Designing a minibinder against a Halobacteriales thioredoxin

The residue that stands out at this site is a tryptophan, sitting just ahead of the pair of cysteines typical of thioredoxins. The target is thiol reductase thioredoxin from unclassified Halobacteriales, and the design is a 69-residue minibinder. All structures and outcomes here are computed predictions, and none has been measured.

Target sequence: MTVTLKDFYADWCGPCKTQDPILEDLSEEWTDVEFEKVNVDEQQDVANEYQVRSLPTLVVENDDGIVERFVGVTQAEDIEAAFEKAGA

Starting design: GPGGVSEEEIEAFYKKYPEYKGAFNFAYNEVREEDPEDPDEYAEDHLKNYIPDEKARDELRKLIVKALQ

Predicted complex (target, then binder):
Amino acid sequence: MTVTLKDFYADWCGPCKTQDPILEDLSEEWTDVEFEKVNVDEQQDVANEYQVRSLPTLVVENDDGIVERFVGVTQAEDIEAAFEKAGA
Amino acid sequence: GPGGVSEEEIEAFYKKYPEYKGAFNFAYNEVREEDPEDPDEYAEDHLKNYIPDEKARDELRKLIVKALQ
Repeated sequence: MTVTLKDFYADWCGPCKTQDPILEDLSEEWTDVEFEKVNVDEQQDVANEYQVRSLPTLVVENDDGIVERFVGVTQAEDIEAAFEKAGA
Repeated sequence: GPGGVSEEEIEAFYKKYPEYKGAFNFAYNEVREEDPEDPDEYAEDHLKNYIPDEKARDELRKLIVKALQ
């Protein structure tokens, strides 16, 4: 079971910069989770596929699909719970 | 191009505010899909979440409203 966090962001997105250090810390602790950054200006097709309408948006998914979606700056505790729910 | 704005108008905004390249497409699509009762007010509130520069925010909002016409 592969667990992935997709971080949908843009360079012009102020709140995304608040989210970045939280995700960096999590990536050091949760080494079995794949952290994927999706720049919505460069990968518009992916952002559209996931219906991302606000930034930041985090999607936690596994081989079975989307497990959790967070809109707005999200604290580590909620993200960690989603990792466990996804099987990480 | 979106509605009543040309690609040249959008590119002029990006040349003036290169740090906001891509912001028009993202915000325009959001406002269009939400189809709010007051798109001008919705765009203003939405852009405050991302763009602290008031001048850039006002210019982008006007482009979005124009594009929706």

In the starting model, the binder's Y20, A23, F26 and Y50 gather around that tryptophan, the target's W12, while the binder's E30 and E34 meet the target's R53. Each round makes one change to the best design so far.

1. As a result of F26E, in the binder's second helix, predicted affinity toward the target is lost. The phenylalanine lies against the target's W12, V40, R53, S54 and L55, whereas the glutamate variant cannot be placed on the target with confidence. Putting a charge into this largely nonpolar patch probably costs both the ring's packing and the water around the carboxylate. F26 stays.

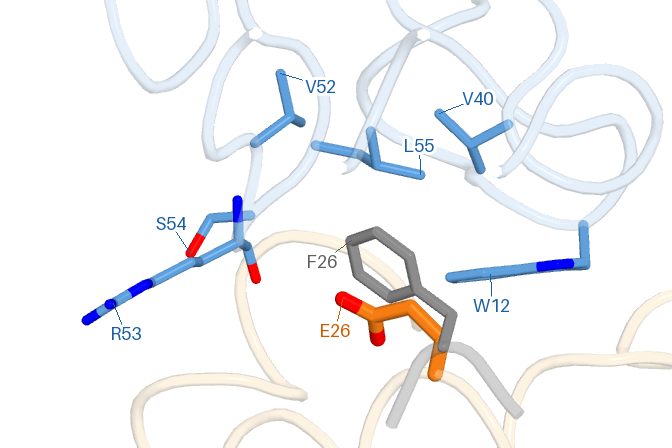
F26E beside target W12, V40, R53, S54 and L55, with the old side chain in gray, the new one in orange and target residues in blue. These views use one predicted model apiece and draw its polar contacts as dashes; the description keeps to bonds found in a majority of the models.

2. Following E30Y, one turn further along that helix, the binder is expected to hold the target about as tightly as before. Glutamate rests against the target's R53, and tyrosine does too. Arginine pairs readily with either an acid or an aromatic ring, so this may be an even trade. The design keeps E30.

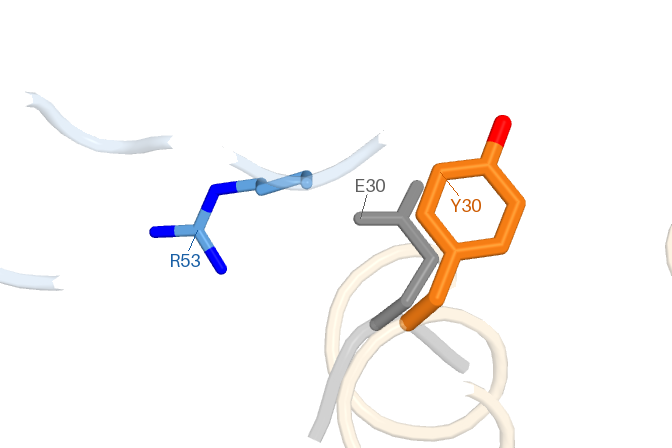
E30Y shown with the target's R53.

3. Relative to the best design so far, G22R makes the predicted interaction weaker. This loop glycine only grazes the target's W12 and D41, and with arginine there is no dependable model of the complex. You might hope for a salt bridge to D41, but the loop may need glycine's small size or its backbone freedom, so G22 remains.

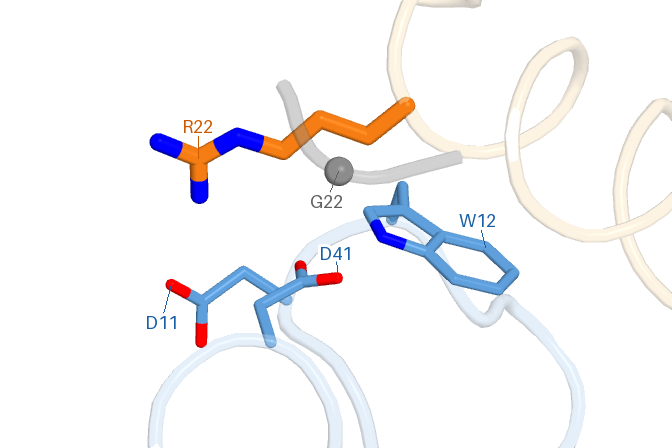
G22R with target residues D11, W12 and D41.

4. Next comes E30F, and predicted binding worsens. The glutamate leans on the target's R53, while the phenylalanine variant has no clear docking arrangement. Since tyrosine is tolerated here and differs only by a hydroxyl, a reasonable inference is that this position benefits from a polar tip. The change is dropped.

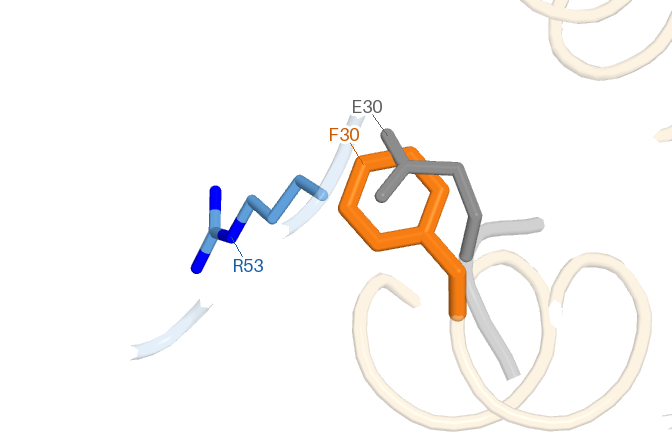
E30F next to R53 of the target.

5. The modelled interaction between the target and the Y50F variant is essentially unaffected. From the third helix, Y50 contacts the target's W12, C13 and L55 and hydrogen-bonds to the L55 backbone. Phenylalanine keeps W12 and C13 but gives up L55. Meanwhile its backbone forms a hydrogen bond with that of the target's G14, and the binder's H46 settles against the target's S54, which may offset the loss. Y50 is retained.

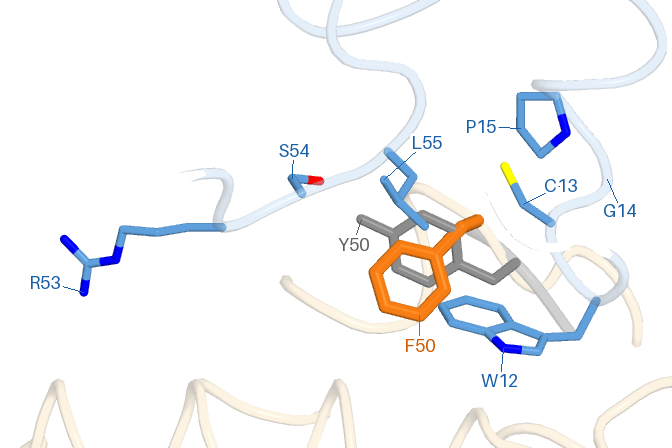
Y50F among target residues W12, C13, G14, S54 and L55.

6. As a result of K21N, predicted affinity is neither gained nor lost. Either residue at this loop position just brushes the target's W12 and D41. Elsewhere, the binder's E34 loses its salt bridge to target R53, and Y50 loses its hydrogen bond to the target's L55 backbone, which suggests that neither link is decisive. K21 stays.

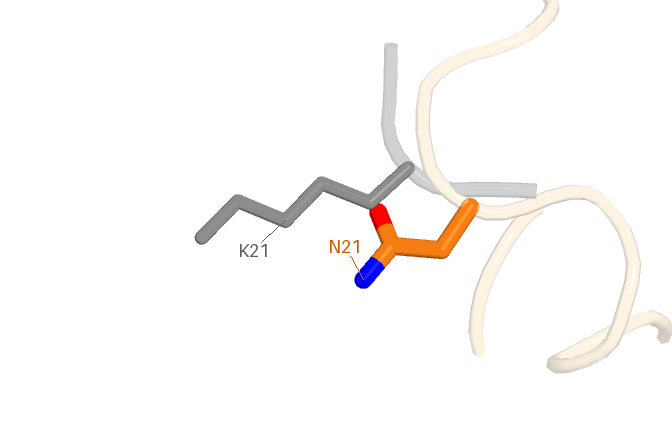
K21N, with no target residue near enough to be drawn.

7. Following N49F, in the third helix, the binder is predicted to bind about as tightly as the best design so far. Asparagine hardly reaches the target's P15, while phenylalanine sits against it. Aromatic rings often pair well with proline, but the added contact brings no evident benefit here, and the change is not kept.

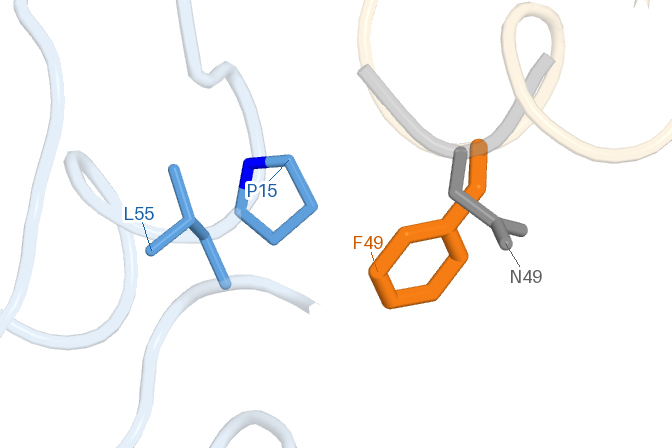
N49F with the target's P15 and L55.

8. The change in this round is Y42F, and computed binding worsens. Y42, in the third helix, has no consistent contact with the target, yet removing its hydroxyl leaves the binder without a reliable placement. The contacts do not explain this, although the hydroxyl could be supporting the binder's own fold. Y42 stays.

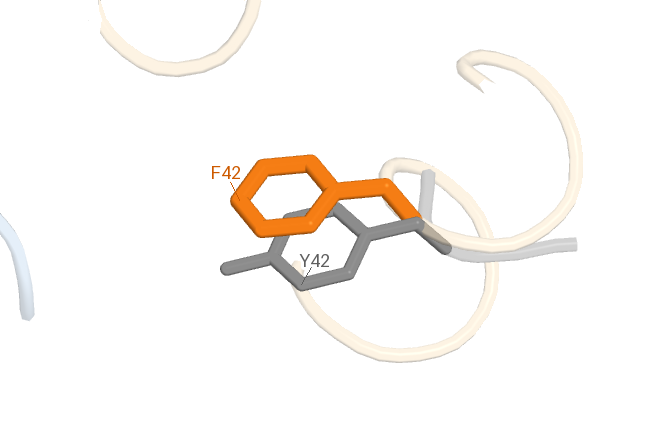
Y42F, with no target residue within drawing range.

9. The predicted interaction between the target and the N25E variant is about unchanged. Although position 25 is next to F26 in the second helix, neither asparagine nor glutamate engages the target steadily. The new charge presumably remains in water, where it matters little. The starting design is still the best so far.

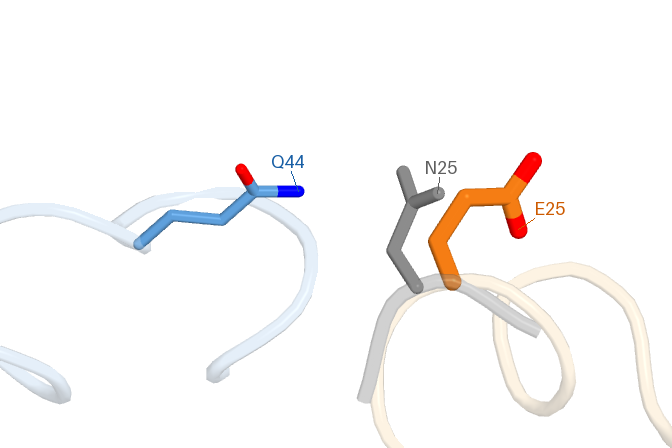
N25E shown with the target's Q44.

10. As a result of E34M, in the second helix, modelled affinity neither rises nor falls. Methionine gives up the salt bridge to the target's R53 and finds no lasting contact in its place. The hydrogen bond from the binder's Y50 to the target's L55 backbone also goes. As in round 6, both look dispensable, perhaps because water can satisfy these polar groups instead. E34 is retained.

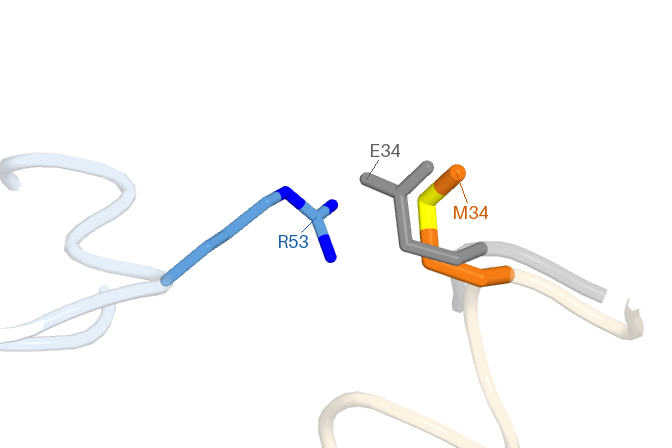
E34M alongside target residue R53.

11. Following F26K, the binder is expected to bind less tightly. In place of the ring's contacts with the target's W12, V40 and R53 through L55, there is no trustworthy bound arrangement. Both charges have now fared poorly at position 26, which points to a need for nonpolar bulk. Lysine may also be unwelcome so near R53. F26 stays.

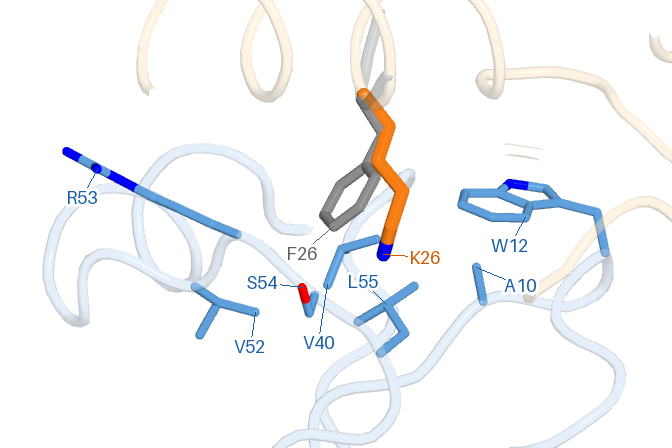
The F26K variant laid onto the earlier design's pose, with target W12, V40, R53, S54 and L55.

12. Relative to the best design so far, N49Q makes the predicted interaction stronger. Asparagine skims the target's P15, and glutamine, longer by one methylene, skims S54 as well. The extra reach may place the amide more comfortably at this edge of the site, though such light contacts are a thin explanation. N49Q is carried forward.

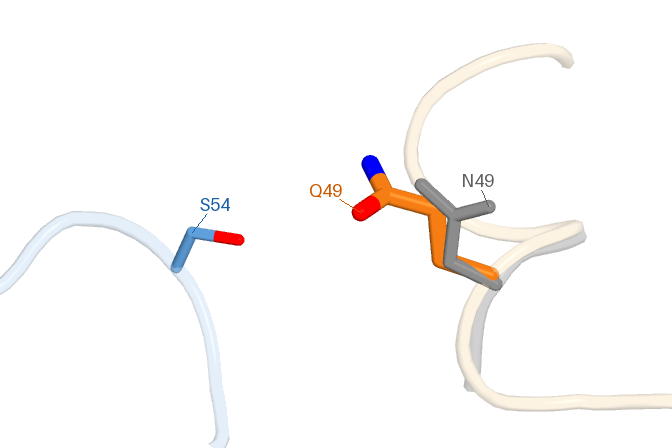
N49Q with the target's S54.

13. Now the change is E30N, and predicted binding worsens. In the design carrying Q49, E30 both lies against the target's R53 and forms a salt bridge with it. Asparagine makes a hydrogen bond to the R53 backbone instead. Charge alone is unlikely to be the reason, given that tyrosine is tolerated. Taken together, the variants suggest that position 30 needs both length and a polar end. E30 stays.

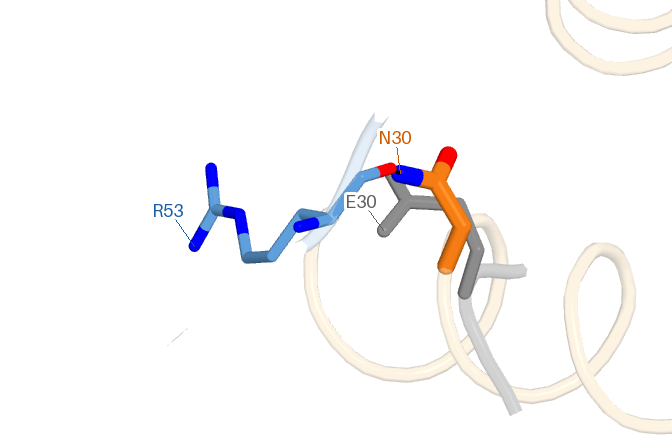
E30N beside R53 of the target.

14. The modelled interaction between the target and the A23L variant benefits greatly. Both alanine and leucine contact the target's W12 from the second helix, so the partner is the same. The likely difference is that leucine covers more of the broad indole ring and shields it from water. The gain comes despite the loss of a hydrogen bond that the binder's Y50 makes to target S54 in the preceding design. A23L joins N49Q.

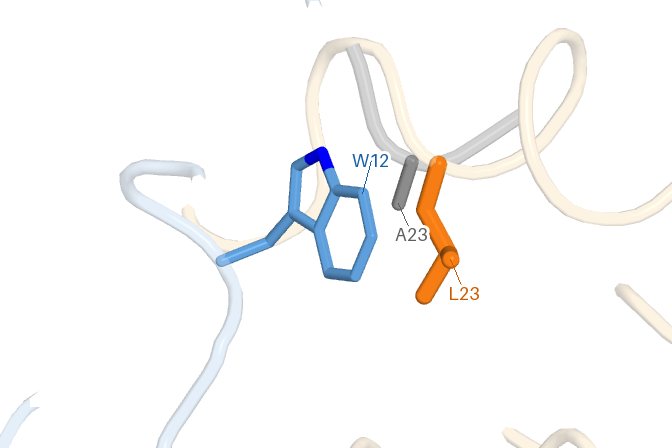
A23L shown with the target's W12.

15. As a result of H46F, in the third helix, predicted affinity is gained. Histidine and phenylalanine each make only glancing contact with the target's R53 and S54, so the contacts offer no clear cause. A less polar ring might suit the interface rim better, or it might steady the binder's helices. H46F is kept, making the best design so far A23L/H46F/N49Q.

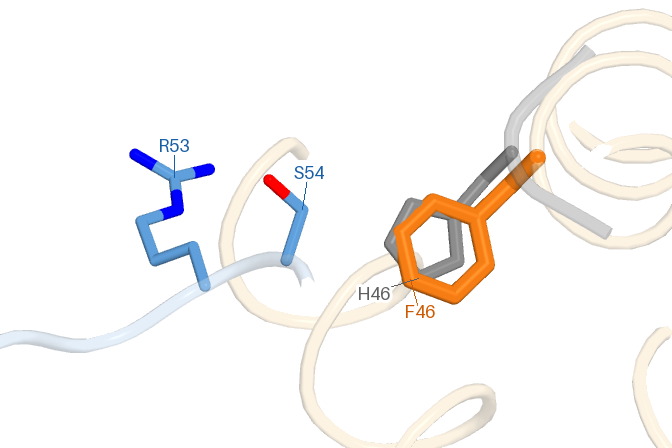
H46F with target residues R53 and S54.

16. Following Y20R, the binder is predicted to hold the target less tightly. By this stage the loop tyrosine touches the target's W12 only lightly, and arginine does the same. The contacts leave the drop unexplained, but an aromatic ring may help shape the binder's surface around W12 in a way that a flexible, charged chain cannot. Y20 remains.

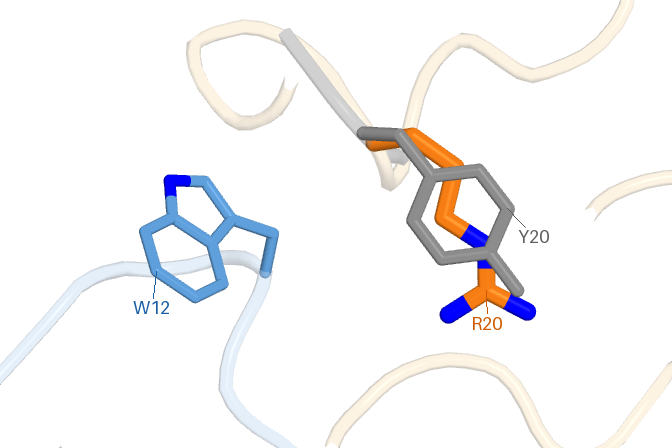
Y20R near W12 of the target.

17. Relative to the best design so far, Q49F makes the computed interaction weaker. Phenylalanine again rests on the target's P15, replacing glutamine's faint contacts with P15 and S54. This agrees with rounds 7 and 12, where phenylalanine only matches asparagine and glutamine beats it. A longer polar side chain seems to be worth more here than packing against the proline, and Q49 stays.

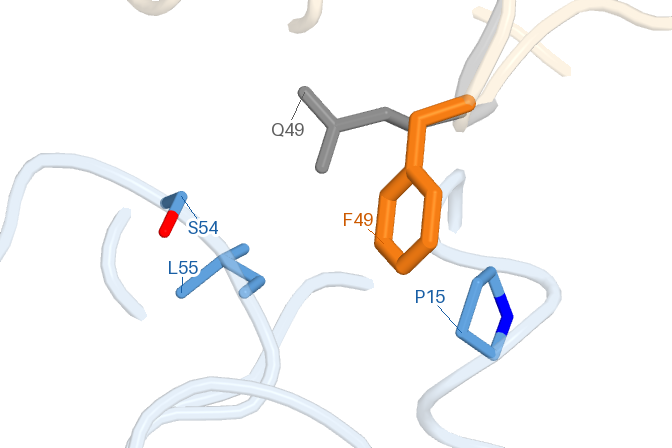
Q49F with the target's P15, S54 and L55.

18. This round brings F26L, and predicted binding worsens sharply. Leucine still meets the target's W12, R53 and L55 but loses V40 and S54. The binder's F46 comes to rest against S54 without making up the difference. Being hydrophobic is apparently not enough at position 26, and the patch probably needs the reach and flat face of the ring. F26 is retained.

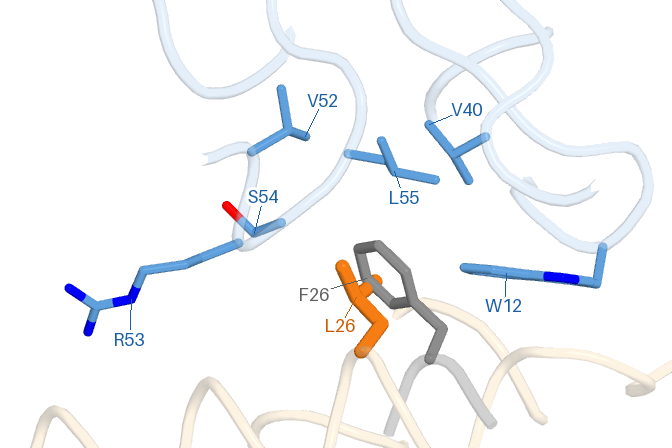
F26L among target residues W12, V40, R53, S54 and L55.

19. The predicted interaction between the target and the E33K variant is largely unaffected. Glutamate, in the second helix, scarcely touches the target's R53. Lysine lies against it, which also brings two positive charges close together. The added contact and the repulsion may cancel, or both may be small. The change is not adopted.

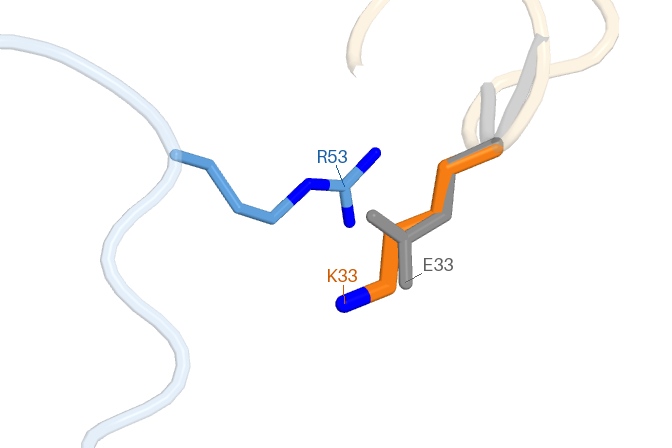
E33K alongside the target's R53.

The best design overall is A23L/H46F/N49Q. It is predicted to bind far better than the starting design, and its interface is modelled with confidence.

Final design: GPGGVSEEEIEAFYKKYPEYKGLFNFAYNEVREEDPEDPDEYAEDFLKQYIPDEKARDELRKLIVKALQ

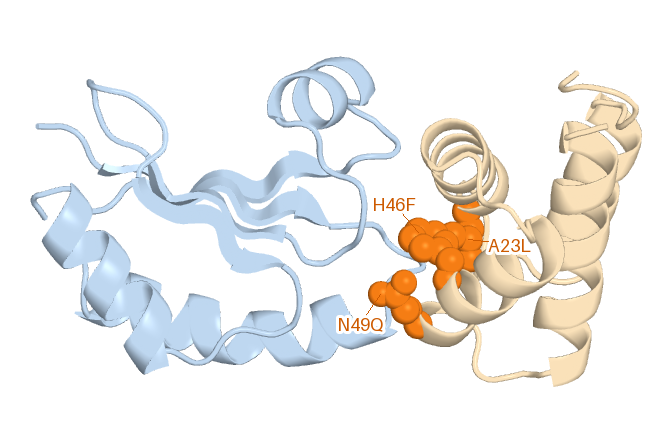
The whole final complex, with the target in pale blue, the binder in pale orange and the side chains that differ from the start as orange spheres.

So what does this target want? Above all, the predictions favor nonpolar cover for its W12 and the neighboring patch formed by V40 and R53 through L55. On the binder, that means phenylalanine at 26, leucine rather than alanine at 23, and an aromatic ring at 50, where the hydroxyl appears optional. Facing the target's R53, they favor a long side chain with a polar end at binder position 30, either glutamate or tyrosine, while the charges at 33 and 34 matter little. At the rim, they favor phenylalanine at 46 and glutamine at 49, even though both touch the target only lightly.

The predictions argue against a charge or the smaller leucine at binder position 26, phenylalanine or asparagine at 30, and arginine at loop positions 20 and 22. They also favor leaving Y42 intact, despite its lack of steady target contact. Finally, avoid judging a change by its new contacts alone, since closer packing against the target's P15 from position 49, or against its R53 from position 33, brings no predicted gain.